# Editing a nanobody against an Eikenella DUF2147 protein

The target was a DUF2147 domain-containing protein from Eikenella.

Target sequence: MKAFLPFLLLATALPAIARPPADFSGHWVGREVDGSIDNQFKMSLEQQGDTVSGKWSHSISRASQENVPDSSGKVRGIIRNGRLTLEYCTEKSPAPQSSLYPPCPQYHRSFGYYVLQSDDTLMERKDNGFRPETYIIWHRDRKN

Starting nanobody: EVQLVESGGGLVQAGGSLRLSCVASGITIGRHILAWYRQPPGNERDWVATIRGDDGRYADSVKGRFTVSRDNAKNTLYLQMNSLEPEDTATYYCWDSRATIWGQGTLVTVSS

Folding the sequences together gives this model.
Amino acid sequence: MKAFLPFLLLATALPAIARPPADFSGHWVGREVDGSIDNQFKMSLEQQGDTVSGKWSHSISRASQENVPDSSGKVRGIIRNGRLTLEYCTEKSPAPQSSLYPPCPQYHRSFGYYVLQSDDTLMERKDNGFRPETYIIWHRDRKN
Amino acid sequence: EVQLVESGGGLVQAGGSLRLSCVASGITIGRHILAWYRQPPGNERDWVATIRGDDGRYADSVKGRFTVSRDNAKNTLYLQMNSLEPEDTATYYCWDSRATIWGQGTLVTVSS
């Protein structure tokens, strides 16, 4: 019984990499720069079927001040019609009352929805009645 | 220097209204996520409202009575407070999530 059971055939693993599947899984980085303030956002997402789970972090750099400690937490979501809706909760924050999202395990829905624009680009958007508004453009962080 | 300065607080009777302002300097609030918090006497700061773009979100205790808004040309965040109750008595603070800074606060006292 301890000998290998080599039944999971090599045929289930593709040796040549096809174009990556168009899904939300991966490590995503977004940035917003406003004057001397540099906000870096990260998400690590895992998609299973129509559900998504993962983690988020937020780092702030200021040119003339000490760095603010990072915020981080959990994220979950649902995909419908090619749109991912995320909810966030906070595990770490510089101050508990300064977080946008409630302490885990309570979640708060994000302001926008997410759409894959390409294998490497995730758009965070909001419908404003007549046309979508882009909040953050997220880029997939790949081991090149 | 980055600053947030709240104003518009004061004494008001129950059922009244106030409009709070938060003027930012040293940053452009643009599409920042901005929030109002309040700290009742002797208590922790409680979340009141958050805005991103034109999308406002509210604590259950203030829904239907409070409206958060912004004027990017004036670099200013607003909180319109209607149907005020004594439980709304607090120091109100604005907060910018991108800069992670607070204003000095403005006191609102609602008397019955």
């Amino acid at each position: 019984m301890k000998a290998f059971l080599p039944f999971l055939l090599l045929a289930t693993a593709l040796p040549a990499i096809a174009r990556p599947p168009a899904d939300f899984s991966g490590h995503w980085v977004g940035r917003e720069v406003d004057g001397s303030i540099d906000n870096q956002f990260k998400m690590s997402l895992e998609q299973q079927g129509d559900t998504v789970s993962g983690k988020w972090s937020h780092s702030i750099s200021r040119a003339s001040q000490e760095n603010v400690p990072d915020s981080s937490g959990k994220v979950r979501g649902i995909i419908r019609n090619g749109r991912l809706t995320l909810e966030y909760c906070t595990e770490k924050s510089p101050a508990p009352q300064s977080s946008l999202y409630p302490p885990c395990p309570q979640y708060h829905r994000s302001f926008g929805y997410y759409v894959l624009q390409s294998d490497d680009t995730l758009m965070e958007r909001k419908d404003n009645g007549f046309r979508p508004e882009t909040y953050i453009i997220w880029h997939r962080d790949r081991k090149n | 220097e980055v600053q947030l300065v709240e104003s518009g607080g004061g004494l008001v009777q129950a059922g009244g209204s106030l409009r709070l302002s938060c003027v930012a300097s040293g940053i452009t609030i643009g599409r920042h996520i901005l929030a109002w918090y309040r700290q009742p006497p002797g208590n922790e700061r409680d979340w009141v409202a958050t805005i991103r773009g034109d999308d406002g979100r509210y604590a259950d205790s203030v829904k239907g009575r409070f409206t958060v808004s912004r004027d990017n040309a004036k670099n200013t965040l607003y909180l319109q407070m209607n149907s005020l109750e004594p439980e709304d008595t607090a120091t109100y603070y604005c907060w910018d999530s991108r800069a992670t800074i607070w204003g000095q606060g403005t006191l609102v006292t609602v008397s019955s």

All structures and outcomes here were predicted computationally, and none was verified by experiment.

## I33S+A99D

The first mutant, I33S+A99D, had weaker predicted binding than the starting nanobody, which remained the template for further edits. The binder's Ile33, in CDR1, had rested against target Leu100 and Phe111, while Ala99 in CDR3 had hydrogen-bonded through its backbone to target Arg62. The mutant could not be placed reliably, so its contacts were unknown. Serine may have been too small and polar for that hydrophobic pair, though the aspartate could also have contributed.

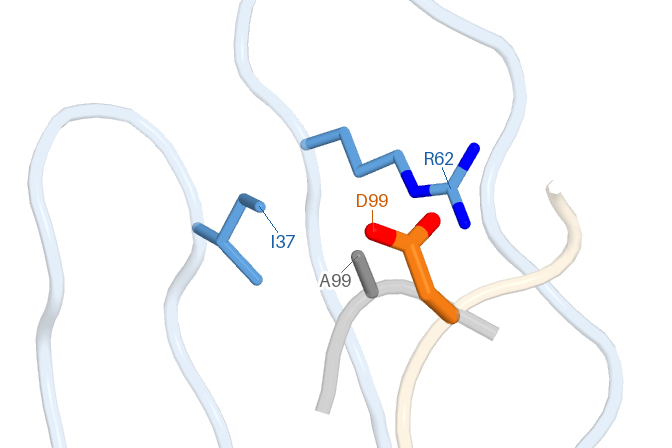
A99D near target Ile37 and Arg62, with the mutant overlaid on the template's pose, the old side chain gray, the new one orange and target residues blue. Here and below, any dashes link polar atoms that lie close in one sampled model; the text follows the consensus of the predictions, so the two can differ.

## T28N+S97A

Predicted binding grew stronger with T28N+S97A, and this mutant became the template. Before and after, position 28 in CDR1 only grazed target Asp34, and position 97 in CDR3 only grazed target His58 and Ile60. These contacts did not explain the gain.

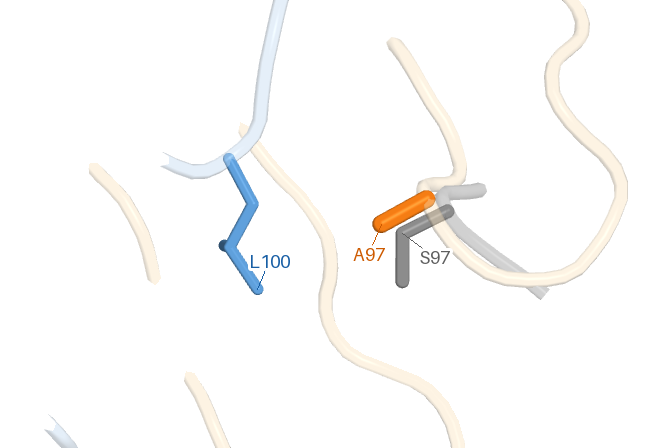
S97A beside target Leu100.

## R98W+T100L

R98W+T100L, both in CDR3, left predicted binding essentially unchanged and was not adopted. The binder's Arg98 had formed a salt bridge with target Glu32 and lain against Asn39 and Phe41. Tryptophan replaced the bridge with a hydrogen bond and also reached target Asp34 and Ile37. Leucine kept threonine's contacts with target Ile60 and Val68 and extended to His58 and Pro94. Losses elsewhere may have offset this: binder Trp47 left target His108, and binder Arg52 lost its bridge to Glu32.

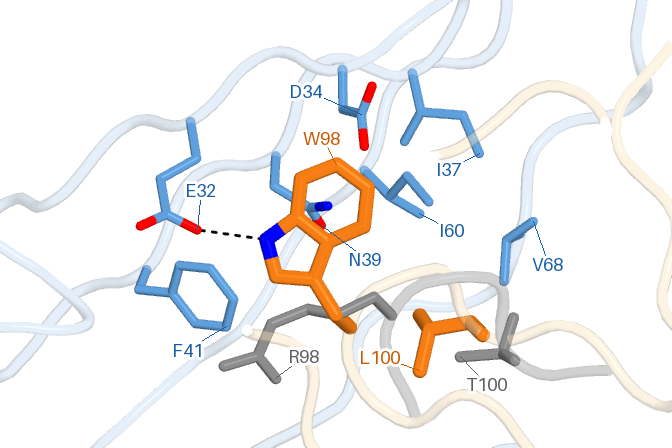
R98W+T100L among target Glu32, Asp34, Ile37, Asn39, Phe41, Ile60 and Val68.

## R98W+I101K

The pairing R98W+I101K weakened predicted binding. It removed the arginine that bridged to target Glu32 and put lysine at a CDR3 position that had brushed target Arg62. No dependable complex emerged. Since tryptophan had been tolerated in the previous mutant, repulsion between lysine and Arg62 was a plausible cause.

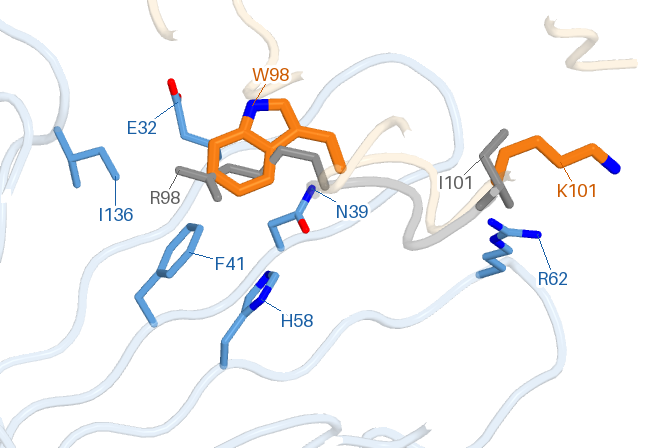
R98W+I101K with target Glu32, Asn39, Phe41 and Arg62.

## I33G+W95Y

I33G+W95Y was predicted to bind more weakly than the template. Binder Ile33 and Trp95, the latter in CDR3, had both touched target Leu100, with the tryptophan also meeting target Ser99. Removing one side chain and shrinking the other probably left this loop less well covered, but the mutant's placement was uncertain.

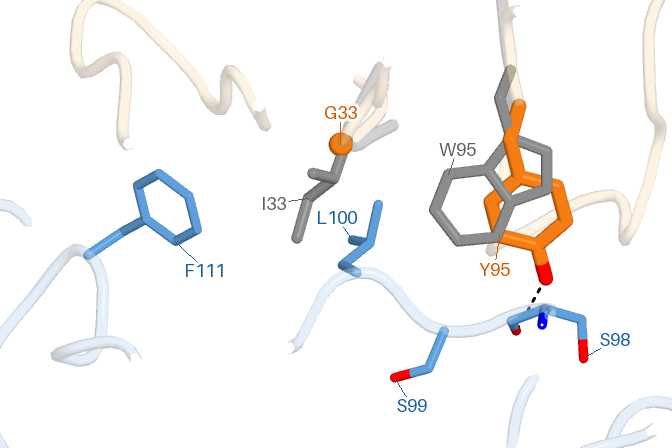
I33G+W95Y by target Ser98, Ser99, Leu100 and Phe111.

## W95F+I101F

Weaker predicted binding also followed W95F+I101F, which gave no trustworthy pose. Phenylalanine offered target Ser99 and Leu100 a smaller ring than tryptophan, without a hydrogen-bond donor, while binder position 101 gained bulk near target Arg62. Either edit could have been responsible.

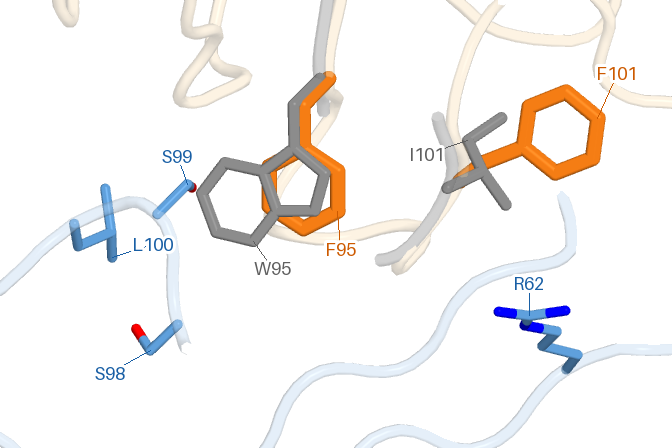
W95F+I101F with target Arg62, Ser98, Ser99 and Leu100.

## I33F

The single edit I33F made predicted binding weaker, so isoleucine stayed. Phenylalanine preserved the hydrophobic character facing target Leu100 and Phe111, yet the mutant could not be positioned with confidence. Its larger, rigid ring may not have fitted the way this template sat on the target.

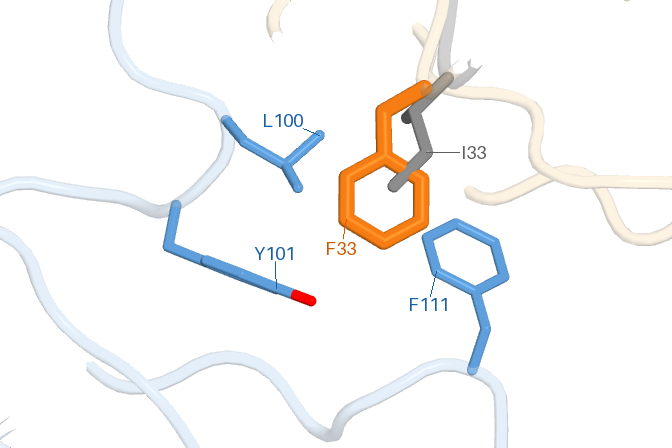
I33F near target Leu100, Tyr101 and Phe111.

## R57L+W95M

With R57L+W95M, predicted binding was far weaker. Binder Arg57, in CDR2, had hydrogen-bonded to the backbone of target Arg109 and Ser110 and leaned on Phe111, despite lying near Arg109's positive charge. Leucine could not supply those bonds, and methionine lacked the broad ring that had met target Ser99 and Leu100. Both losses may have mattered, although the new contacts were unresolved.

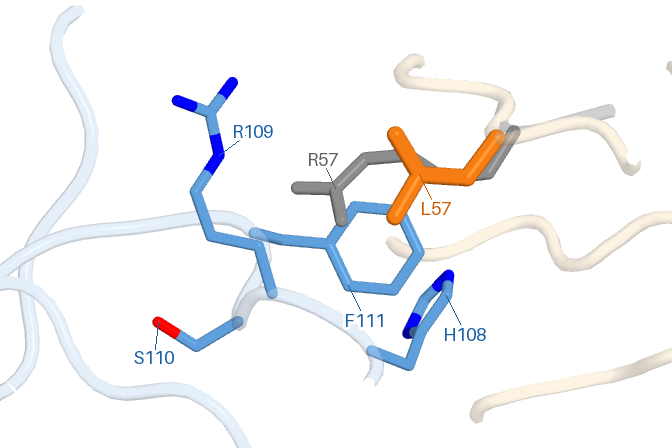
R57L beside target His108, Arg109, Ser110 and Phe111.

## R52E+R57E

Reversing two CDR2 charges through R52E+R57E gave weaker predicted binding. Binder Arg52 had formed salt bridges with target Glu32 and Glu124 and rested against Phe111 and Tyr135. Glutamate there was likely repelled by the acidic pair, whatever the other glutamate did near target Arg109. No reliable structure was available to support that reading.

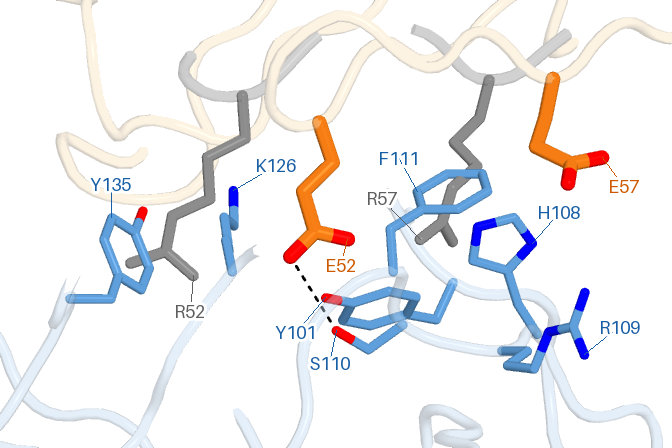
R52E+R57E among target His108, Arg109, Phe111, Lys126 and Tyr135.

## N28D+A99K

N28D+A99K sharply weakened predicted binding and left the pose undetermined. Binder Asn28 had lightly touched target Asp34, and the backbone of binder Ala99 had bonded to target Arg62. Each edit therefore risked bringing like charges together, negative in the first case and positive in the second.

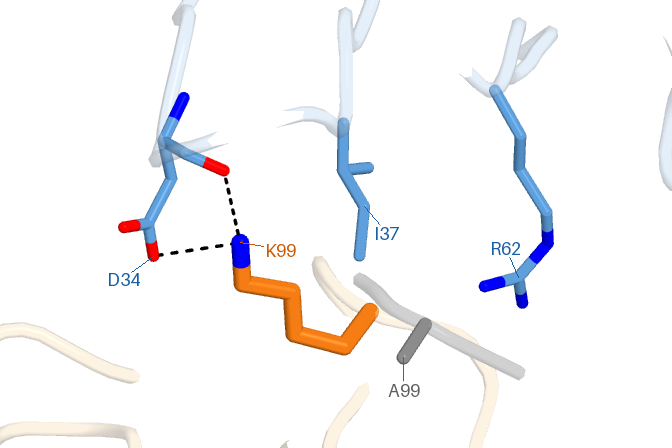
A99K with target Asp34, Ile37 and Arg62.

## R52P+R98Y

The mutant R52P+R98Y was predicted to bind much more weakly. It removed both binder arginines that had paired with target Glu32, along with the bridge to target Glu124. No credible pose resulted, but lost charge pairing was a likely cause, and proline may also have distorted CDR2.

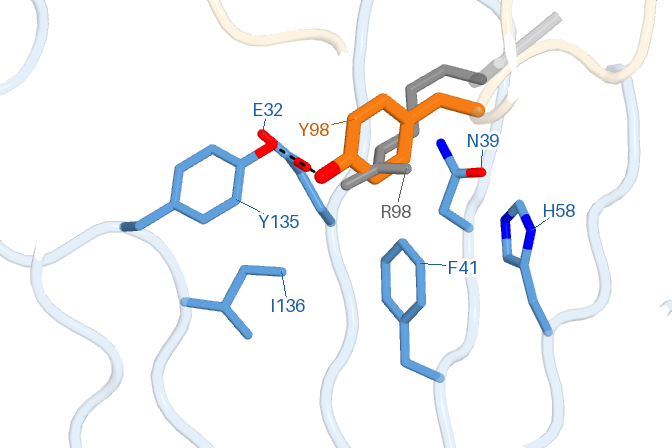
R98Y near target Glu32, Asn39, Phe41 and Tyr135.

## I33F+R98K

Predicted binding came out weaker for I33F+R98K, with no clear placement. I33F, facing target Leu100 and Phe111, had already been unfavorable alone on this template. The result thus said little about whether lysine could replace arginine against target Glu32, Asn39 and Phe41.

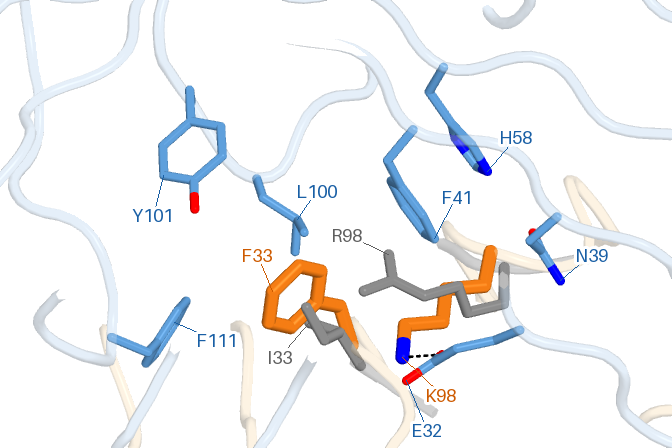
I33F+R98K with target Glu32, Asn39, Phe41, Leu100 and Phe111.

## I27K+A97L

I27K+A97L led to far weaker predicted binding. Ile27 in CDR1 had made only glancing contact with target Asp34 and Ile37, as had binder Ala97 with target His58 and Ile60. Such light contacts did not account for the drop, and the new pose was unreliable. Leucine may have crowded a space suited to a small residue.

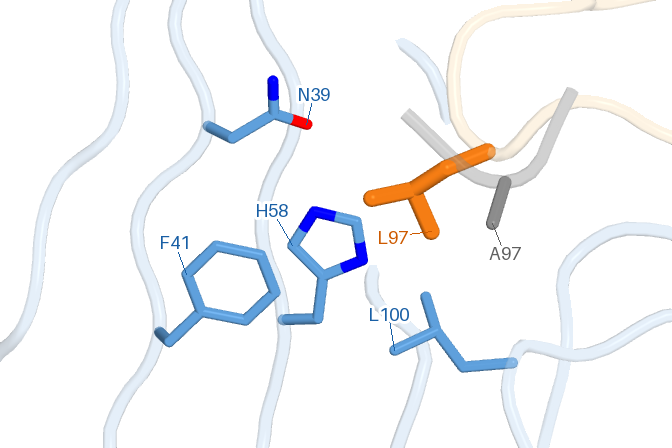
A97L among target Asn39, Phe41, His58 and Leu100.

## R57E+T100L

R57E+T100L made predicted binding far stronger and became the new template. Binder Glu57 hydrogen-bonded to target Ser99 and His108, replacing arginine's backbone bonds and removing a positive charge near target Arg109. Binder Leu100 nestled against target His58, Ile60, Asp70 and Pro94, where threonine had reached Ile60 and Val68.

The pose also shifted. In the binder's framework, Tyr37 moved its hydrogen bond from the backbone of target Ser99 to that of Pro96, and Trp47 moved from target His108 to Ser98. Binder Thr50 lost contact with target Phe111. Charge relief and broader hydrophobic contact may both have helped. Each edit had appeared earlier with a different partner and no gain, but neither was tested alone.

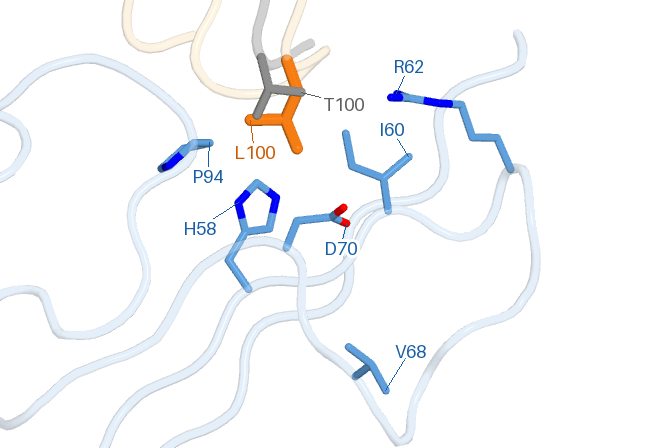
T100L with target His58, Ile60, Val68, Asp70 and Pro94.

## R31S+R52K

Against this template, R31S+R52K showed much weaker predicted binding. Arg31 in CDR1 had only skimmed target Glu32 and Tyr135, whereas serine hydrogen-bonded to the former and pressed against the latter. Binder Lys52 kept arginine's contact with target Phe111 but lost the salt bridge to Glu124. That loss may have outweighed serine's new contacts, suggesting that arginine's reach and forked tip mattered as well as its charge.

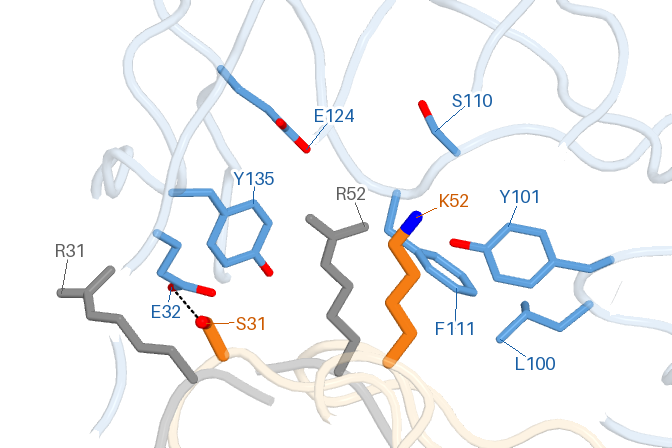
R31S+R52K near target Glu32, Phe111, Glu124 and Tyr135.

## I33F

Applied to the current template, I33F gave far stronger predicted binding and was carried forward. In the shifted pose, binder Ile33 had reached only target Leu100, while phenylalanine spanned both Leu100 and Phe111. Nearby, binder Thr50 gained a hydrogen bond to target Ser99 and binder Arg52 gained one to the backbone of target Arg109, although binder Asp55 drew away from Phe111.

The same edit had weakened predicted binding before R57E+T100L. The shift probably opened room for the ring, which showed why a rejected edit can deserve another try after the pose changes.

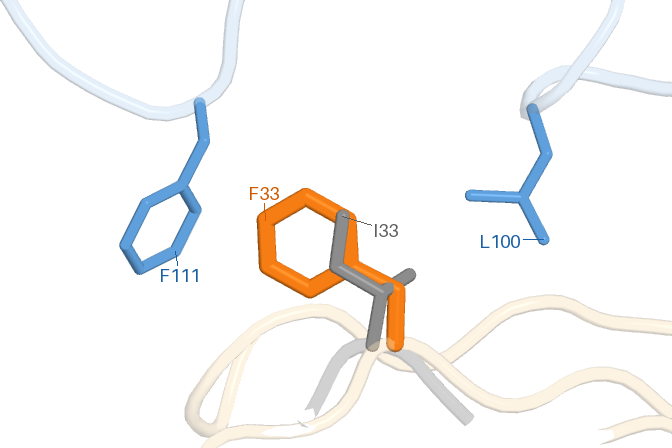
I33F beside target Leu100 and Phe111.

## A99L

A99L weakened predicted binding and was set aside. Leucine kept the backbone hydrogen bond to target Arg62 and added contact with target Ile37. However, binder Asn28 lost its backbone bond to target Asp34, and binder Leu100 parted from target Asp70. Accommodating the extra bulk apparently cost more than the new contact returned.

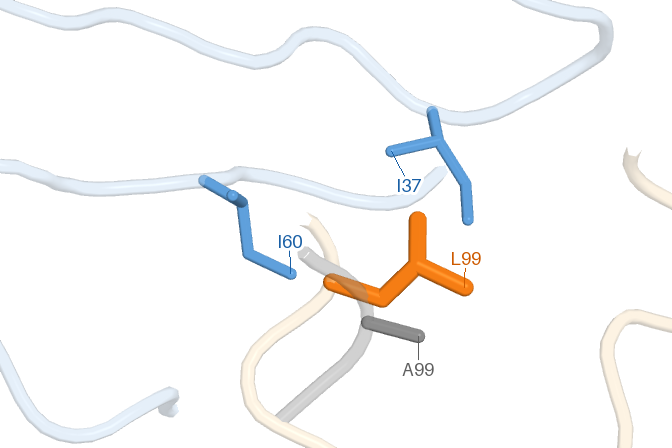
A99L with target Ile37 and Ile60.

## F33L+L100M

Predicted binding became far weaker with F33L+L100M. Binder Leu33 touched target Leu100 but fell short of Phe111, and binder Arg52 lost its contacts with target Leu100 and the Arg109 backbone. Methionine retained most of leucine's contacts, trading target Asp70 for Val68 and adding a backbone bond to Arg62. The missing aromatic ring was a plausible cause, though the edits were not separated.

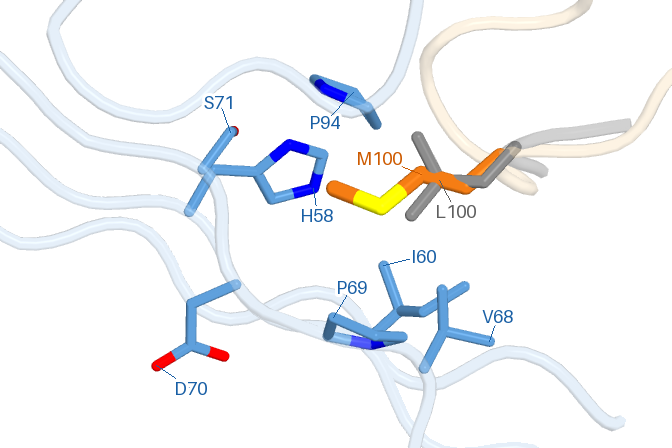
L100M among target His58, Ile60, Val68, Asp70 and Pro94.

## The final design: T28N+I33F+R57E+S97A+T100L

The best design carried T28N+I33F+R57E+S97A+T100L. Its predicted binding was far stronger than the starting nanobody's, and its interface was modelled with confidence.

Final sequence: EVQLVESGGGLVQAGGSLRLSCVASGINIGRHFLAWYRQPPGNERDWVATIRGDDGEYADSVKGRFTVSRDNAKNTLYLQMNSLEPEDTATYYCWDARALIWGQGTLVTVSS

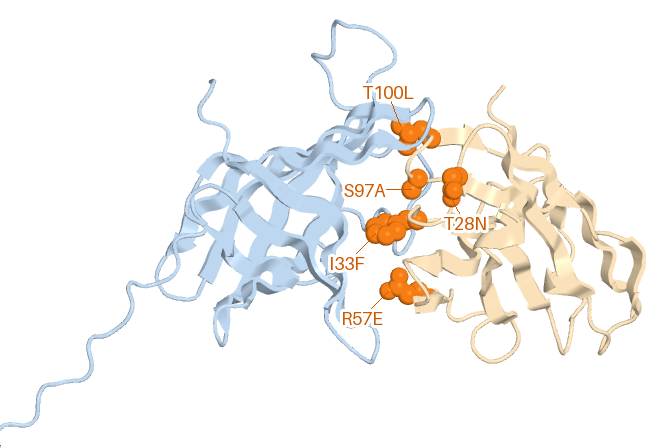
The whole final complex, with the target pale blue, the binder pale orange and side chains that differ from the start as orange spheres.

## What this target wanted from a binder

The predictions favored hydrophobic cover in two places: an aromatic ring at binder position 33 across target Leu100 and Phe111, and leucine at binder position 100 against target His58, Ile60 and Pro94. The ring helped only once R57E+T100L was present.

Around these patches, they favored complementary polar groups. Binder Glu57 hydrogen-bonded to target Ser99 and His108, while binder Arg31, Asp55 and Arg98 formed salt bridges with target Glu133, Lys126 and Glu32, respectively. Binder Arg52 lay against target Leu100 and Phe111 and bonded to the Arg109 backbone. The binder's aromatic Tyr37, Trp47, Trp95 and Trp102 lined the target loop from Pro94 to Tyr101.

The predictions disfavored mutants that replaced binder Arg52 or Trp95, shrank position 33, or put bulky or charged residues in place of Ala97 or Ala99. Most of that evidence came from paired edits, so it implicated individual residues only tentatively. The clearest case was position 99, where alanine was favored over leucine even though the larger side chain touched more of the target.